A tryptophan on a helix marks one end of this site, which runs past a hydrophobic stretch to a cluster of arginines. The target is an RNA polymerase sigma-70 region 2 domain-containing protein from a Gemmatimonadota bacterium, and the binder is a 117-residue nanobody.

Target sequence: MARTEGRGMPQHNRALPDRTLLEWVAGGDAAALRELEQRHGTSVYALAYGIVIDPGEADAVVAETFAYVWLSAARFVETANTSVATWLGEITRSRARAVLLSREWAGGWSPLERAADFMTS

Starting nanobody: QVQLQESGGGLVQPGGSLRLSCAASGSLSFLDSVGWYRQAPGKQREPVAISLGLGRTLYAEPVKGRFTISRDNAQNKVYLQMNSLKPEDTAVYYCWLARAGDDGDSWGQGTQVTVSS

Folding the sequences together gives this model.
């Protein structure tokens, strides 16, 4: 007989700390990841959009951010001395900058063409 | 504040090689983006090679296959190996860093590379 009889079956609780959810993510618990997405998704989107200024690219950055969380949760839990929210912001900024730089590269970062447009001082 | 210091520039003949180094005064993280830009006289500063956070690398078309960026996060160093150098590679080369934890970019002071007979 389970000793948690008076509390019911264990389940993911919206009141659990972010770090506890991340420990469960590291153990392969997809529901814990969905809870982190629900808590932080809006702020992650806002940060991403502030950098890429494109809704579709910001959506992709959000998806990639939480995919990285899934893959890296164990490493973070073992080694980090920063909050989960701070870590999410770092991942988001890193992904969003990668999108922005890749777009600029595809959009005409030709050294010869750009160099021809500038005046000498 | 992170400071960046380049070294390894100089004068080299066409077809030659140089290796640029960049030392960062603070820790480099896998999530940080680092790279190299260059500026020739009378031209706009342009990207050369970027090692993006999370492992992707971008190269400008004129340097693909000739230049290789690498990073040593444990030593807080970024490198640019430049092979098969051409006169059009003559420029001041700048180390660049965008930390994942803040909004700002950091730039080095630059190192001159001159490719000439």
């Amino acid at each position: 007989m389970a000793r948690t009889e008076g509390r019911g079956m264990p389940q993911h609780n919206r009141a659990l700390p972010d770090r506890t959810l991340l420990e469960w993510v590291a153990g392969g618990d997809a529901a814990a990841l969905r809870e982190l997405e629900q808590r932080h998704g809006t702020s992650v989107y806002a940060l991403a959009y502030g950098i890429v200024i494109d809704p579709g690219e910001a959506d992709a950055v959000v998806a990639e951010t939480f995919a990285y969380v899934w893959l890296s949760a164990a490493r973070f839990v073992e080694t980090a001395n920063t909050s989960v929210a701070t870590w999410l912001g770092e991942i988001t900024r890193s992904r969003a900058r990668a999108v922005l730089l890749s777009r600029e590269w595809a959009g005409g970062w030709s050294p010869l063409e750009r160099a021809a447009d500038f005046m000498t001082s | 504040q992170v400071q960046l210091q380049e070294s390894g520039g100089g004068l080299v003949q066409p077809g030659g090689s140089l290796r640029l180094s960049c030392a960062a005064s603070g820790s480099l993280s896998f999530l940080d983006s680092v790279g190299w830009y260059r500026q020739a006289p009378g031209k706009q500063r342009e990207p050369v090679a970027i090692s993006l956070g999370l492992g992707r690398t971008l190269y400008a078309e004129p340097v693909k296959g000739r230049f290789t960026i690498s990073r040593d996060n444990a030593q807080n160093k970024v490198y640019l190996q430049m092979n098969s150098l051409k006169p059009e590679d003559t420029a001041v080369y700048y180390c660049w860093l965008a930390r994942a934890g803040d909004d700002g970019d950091s730039w080095g002071q630059g190192t001159q590379v001159t490719v000439s007979s």

Every structure and binding change here is a computational prediction, not an experimental observation. Residues are numbered sequentially along each chain, not by an antibody scheme.

At the start, the nanobody's P47, I50 and L58 surround that tryptophan, target W105. Its L31 and L54 meet target Y68, and CDR3 lies along target R93 and R97. Each candidate is built on the parent sequence, the best design so far.

## Candidate 1: CDR1 and CDR3

Q: What's the predicted binding outcome of F30M with D103Y?

A: A reduction. Binder F30 only grazes target Y68, but D103 forms a salt bridge with target R93 and a backbone hydrogen bond with R97. Losing that negative charge is a plausible cause, though the substitutions come together and the candidate has no reliable pose to inspect.

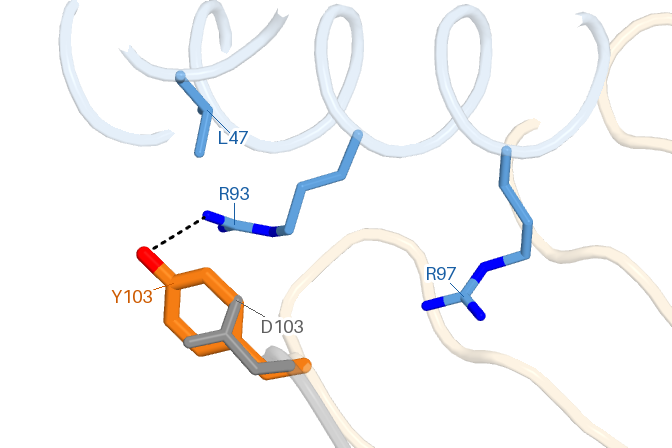
D103Y near target L47, R93 and R97, with the old side chain gray, the new one orange and target residues blue. Each close-up shows one of several predicted models, with close polar atoms joined by dashes; only those that persist from model to model count as bonds in the text.

## Candidate 2: Neighbours in CDR2

Q: If L52I and G53S were made, would binding to the target suffer?

A: Yes, it is predicted to suffer badly. Binder L52 rests on target A98 and L101, while G53 brushes target S94. No dependable pose emerges. Isoleucine branches nearer the backbone and serine adds a side chain, so either might spoil a close fit.

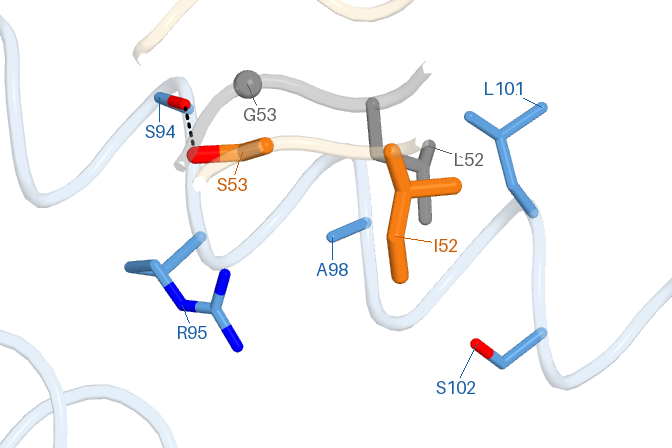
L52I and G53S with target S94, R95, A98, L101 and S102.

## Candidate 3: All three loops

Q: How would L31P, L54G and A98T change the interaction with the target?

A: They are expected to weaken it greatly. Both binder leucines lie against target Y68, L31 also makes a backbone hydrogen bond to target S94, and binder A98 meets target R97. The new pose is uncertain. Proline lacks a backbone NH and glycine a side chain, so several contacts may fail together.

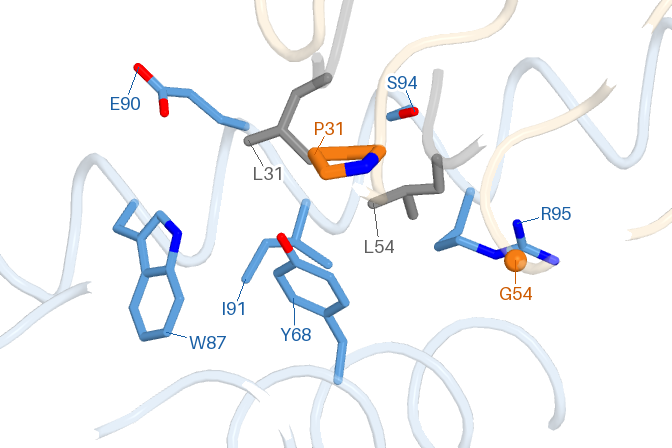
L31P and L54G with target Y68, E90, S94 and R95.

## Candidate 4: A stretch of CDR3

Q: What's the binding outcome of D102E, D103F and G104S?

A: A predicted reduction. Both binder aspartates make backbone hydrogen bonds with target R97, which binder G104 skims. The candidate cannot be placed reliably. As in candidate 1, an aromatic ring replaces the salt-bridge partner of target R93, a suggestive but unisolated change.

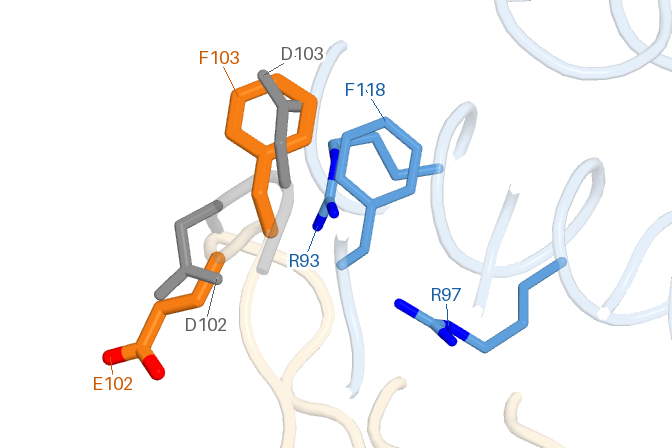
D103F and D102E with target R93, R97 and F118.

## Candidate 5: Position 56

Q: If R56A were made, would binding suffer?

A: No, it is predicted to hold steady. Binder R56 has only a glancing contact with target S102, and alanine keeps no lasting contact, so the arginine seems to contribute little here. The substitution is not carried forward.

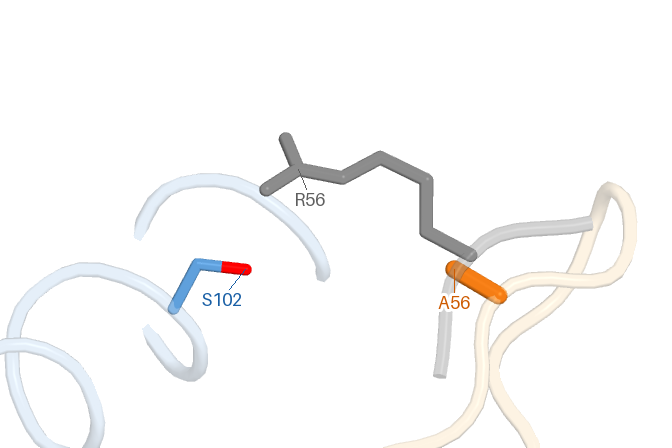
R56A beside target S102.

## Candidate 6: Position 54

Q: How would L54G alone change the interaction?

A: It would weaken it, according to the prediction. Binder L54 packs against target Y68 and R95, and with glycine there is no trustworthy pose. Leucine probably helps by covering the tyrosine ring and the arginine's hydrocarbon stem, although glycine could also loosen the loop.

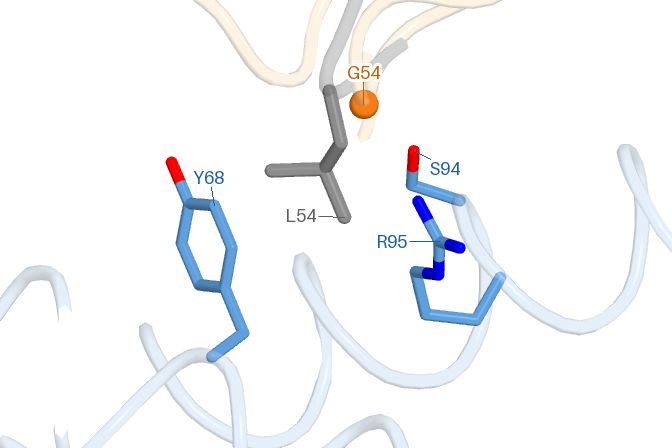
L54G with target Y68, S94 and R95.

## Candidate 7: Position 101

Q: What's the binding outcome of G101S?

A: A predicted improvement. Glycine and serine both touch target E90 and R93 only lightly, so these contacts don't explain the gain. The pose shifts, perhaps because serine restricts the loop's shape. G101S joins the parent sequence.

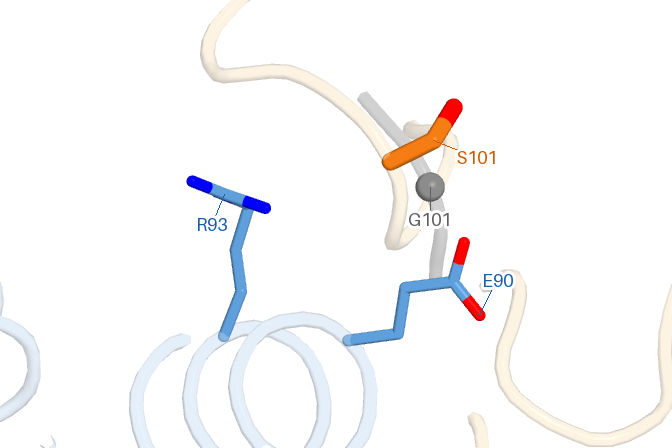
G101S beside target E90 and R93.

## Candidate 8: CDR2 and CDR3

Q: If Y59L, A98Y and G104P were made, would binding suffer?

A: Yes, modelled binding suffers severely. In the parent sequence, binder Y59 grazes target G108 and W109, while binder A98 leans on target R97 and G104 brushes it. Without a credible new pose, the contacts cannot say which substitution is responsible.

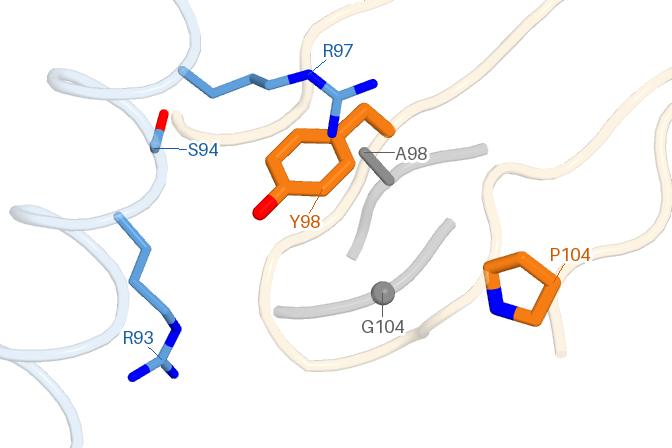
A98Y and G104P with target R93, S94 and R97.

## Candidate 9: Positions 52, 53 and 104

Q: How would L52R, G53L and G104Y change the interaction?

A: They are predicted to weaken it sharply. Binder L52 sits on target A98, and the two glycines skim target S94 and R97. The candidate has no reliable pose, but charge on a nonpolar patch and added bulk are plausible problems. Candidate 2 also hints that positions 52 and 53 have little room.

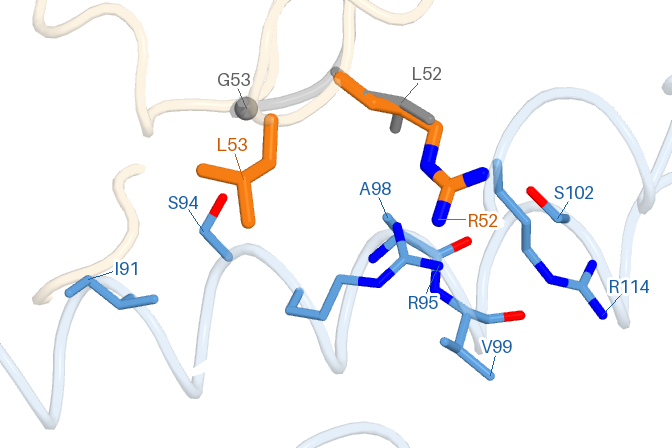
L52R and G53L laid onto the parent's pose, with target S94, R95, A98 and S102.

## Candidate 10: Positions 33 and 104

Q: What's the binding outcome of S33H with G104P?

A: A large predicted improvement. Binder S33 has no lasting contact, whereas histidine reaches target S94, R97, A98 and L101 and hydrogen-bonds to the S94 backbone. Its flat ring offers both packing surface and polar nitrogens. Binder P104 gives up glycine's faint contact with target R97.

The pose shifts. Binder L52 gains packing on target L101, binder A60 meets target W105, and binder G53 gains a backbone hydrogen bond to target R95. Binder L58 loses target W109, while binder A98 and R99 lose their packing and hydrogen bond, respectively, with target R97. Histidine looks the likelier contributor, but proline may help shape CDR3. Both are carried forward.

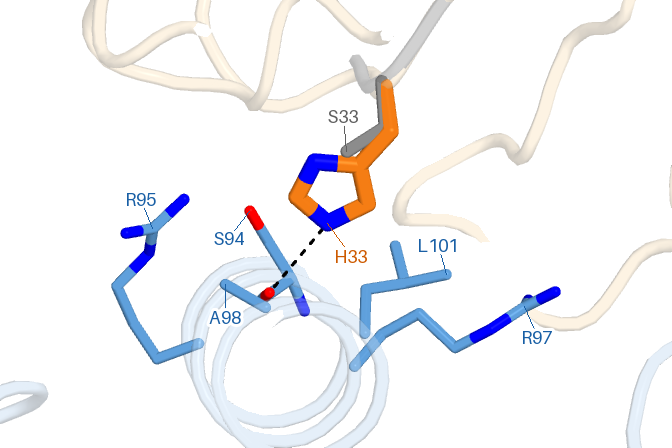
S33H, with the old binder laid onto the new pose, near target S94, R97, A98 and L101.

## Candidate 11: Positions 54 and 100

Q: If L54F and A100G were made, would binding suffer?

A: Yes, it is expected to suffer. Binder F54 keeps target Y68 and R95 and adds S94, and binder F30 gains target Y68. However, G100 trades alanine's packing on target E90 for faint contacts. Binder L31's packing on target S94 also goes, along with the contacts binder G53 and A60 have just gained. A bulkier ring or a looser CDR3 may unsettle the wider fit.

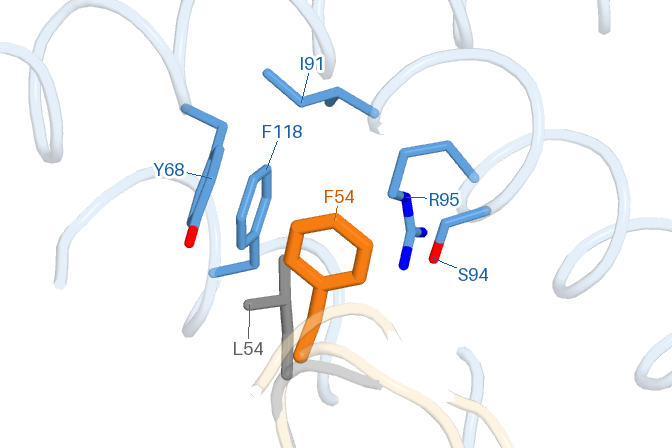
L54F, with the old binder laid onto the new pose, near target Y68, S94 and R95.

## Candidate 12: Position 59

Q: How would Y59L alone change the interaction?

A: It likely wouldn't change it, by the prediction. Either side chain just grazes target W105, which suggests a peripheral position. Binder P47 picks up target W109 without evident benefit, and the parent sequence keeps Y59.

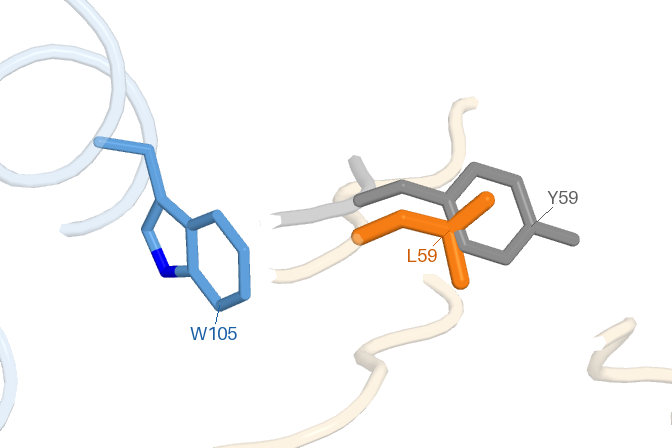
Y59L beside target W105.

## Candidate 13: Positions 30, 98 and 102

Q: What's the binding outcome of F30D, A98Y and D102G?

A: A computed improvement. Binder Y98 lies against target R97, which alanine by now hardly reaches, and an aromatic ring suits arginine's flat, charged end. Binder G102 loses most of aspartate's contact with target R93, and position 30 has no stable contact either way. Binder I50 gains target L101, and binder A100 gains a backbone hydrogen bond to target R93.

All three enter the parent sequence, with none isolated as the cause. A98Y and G104P also appear in candidate 8, so their effects seem to depend on the surrounding sequence.

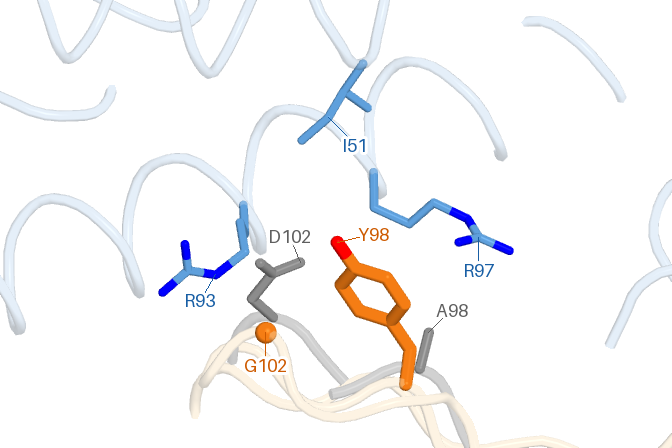
A98Y and D102G with target I51, R93 and R97.

## Candidate 14: Glutamates in CDR3

Q: If G102E and D105E were made, would binding suffer?

A: Yes, predicted binding suffers. Binder E105 turns a faint contact with target R97 into a salt bridge, and binder S101 gains target E90. Yet E102 loses glycine's light touch on target R93, and binder I50 leaves target L101. The new charge pair may not repay the lost packing and the cost of shedding water.

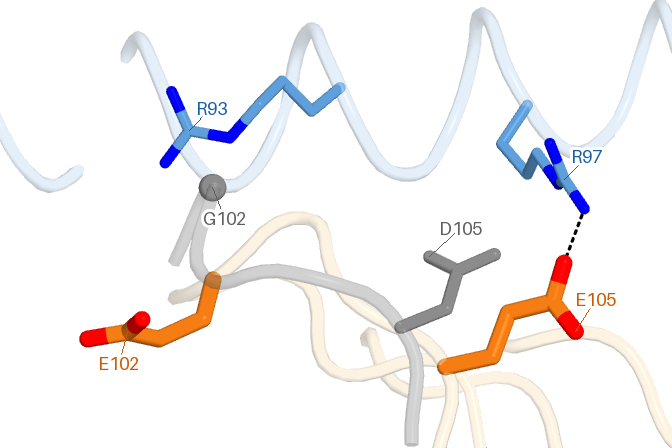
D105E and G102E with target R93 and R97.

## Candidate 15: Positions 96 and 100

Q: How would W96Q and A100H change the interaction?

A: They are predicted to weaken it greatly. Binder W96 brushes target R97 and L101, and binder A100 engages target E90 and R93, but neither replacement holds a contact. The pose shifts, and new contacts include a salt bridge from binder R56 to target E64, while binder I50, G53 and A60 lose contacts. Histidine may be too large, or tryptophan may support the loop.

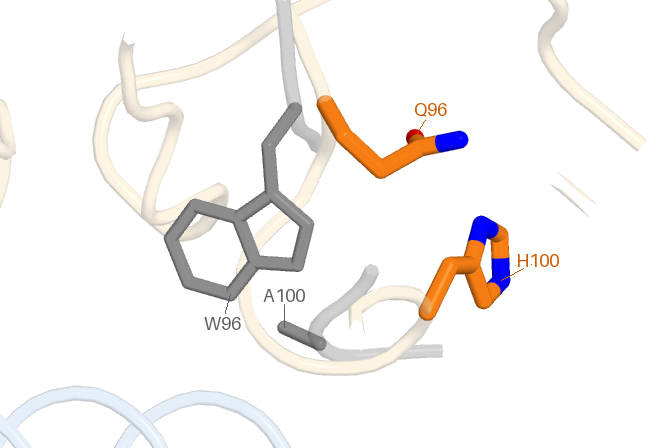
A100H and W96Q, with the old binder laid onto the new pose and no target residue near enough to draw.

## Candidate 16: Positions 31, 54 and 101

Q: What's the binding outcome of L31H, L54D and S101W?

A: A large predicted reduction. Binder H31 keeps target Y68, I91 and the backbone bond to S94, but loses packing on E90 and S94. Binder D54 leaves target Y68 and merely skims R95, and binder G53 loses its hydrogen bond. Binder W101 swaps a backbone bond to target R93 for packing on E90. Lost hydrophobic cover at position 54 would fit candidate 6, though all three may contribute.

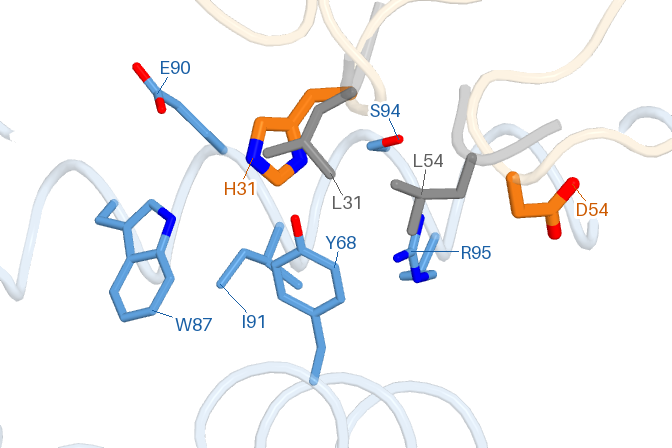
L31H and L54D with target Y68, E90, I91, S94 and R95.

## What the target wants

The best design is candidate 13, which carries F30D, S33H, A98Y, G101S, D102G and G104P. It is predicted to bind far better than the starting nanobody, with a confidently modelled interface.

Final sequence: QVQLQESGGGLVQPGGSLRLSCAASGSLSDLDHVGWYRQAPGKQREPVAISLGLGRTLYAEPVKGRFTISRDNAQNKVYLQMNSLKPEDTAVYYCWLYRASGDPDSWGQGTQVTVSS

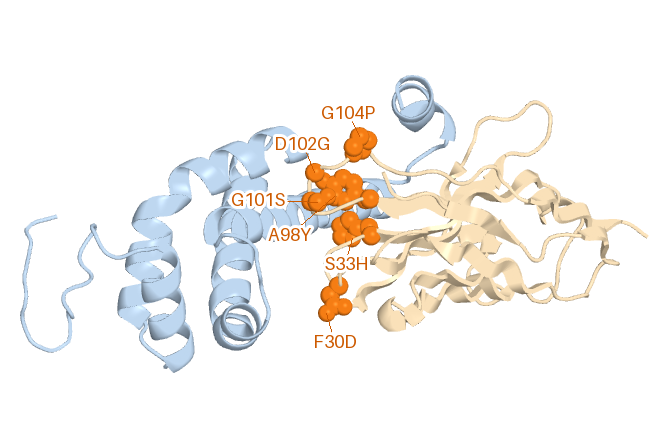
The final complex, with the target pale blue, the binder pale orange and side chains that differ from the start as orange spheres.

The predictions favor hydrophobic cover at both ends of the site. Binder L31 and L54 meet target Y68, while binder P47, I50, L52, L58 and A60 cover the surface formed by target A98, L101, W105 and W109. Between them, the favored design places a hydrogen-bonding ring, binder H33, against target S94, and an aromatic, binder Y98, against target R97. Small residues at binder positions 53, 100 and 101 make backbone hydrogen bonds to target R95 and R93.

The predictions disfavor stripping away binder L54. Less certainly, since these substitutions come in groups, they disfavor replacing L31, L52 or W96, enlarging G53, resizing A100, or swapping D103 for an aromatic. An added salt bridge is no guarantee of better predicted binding when existing packing is lost.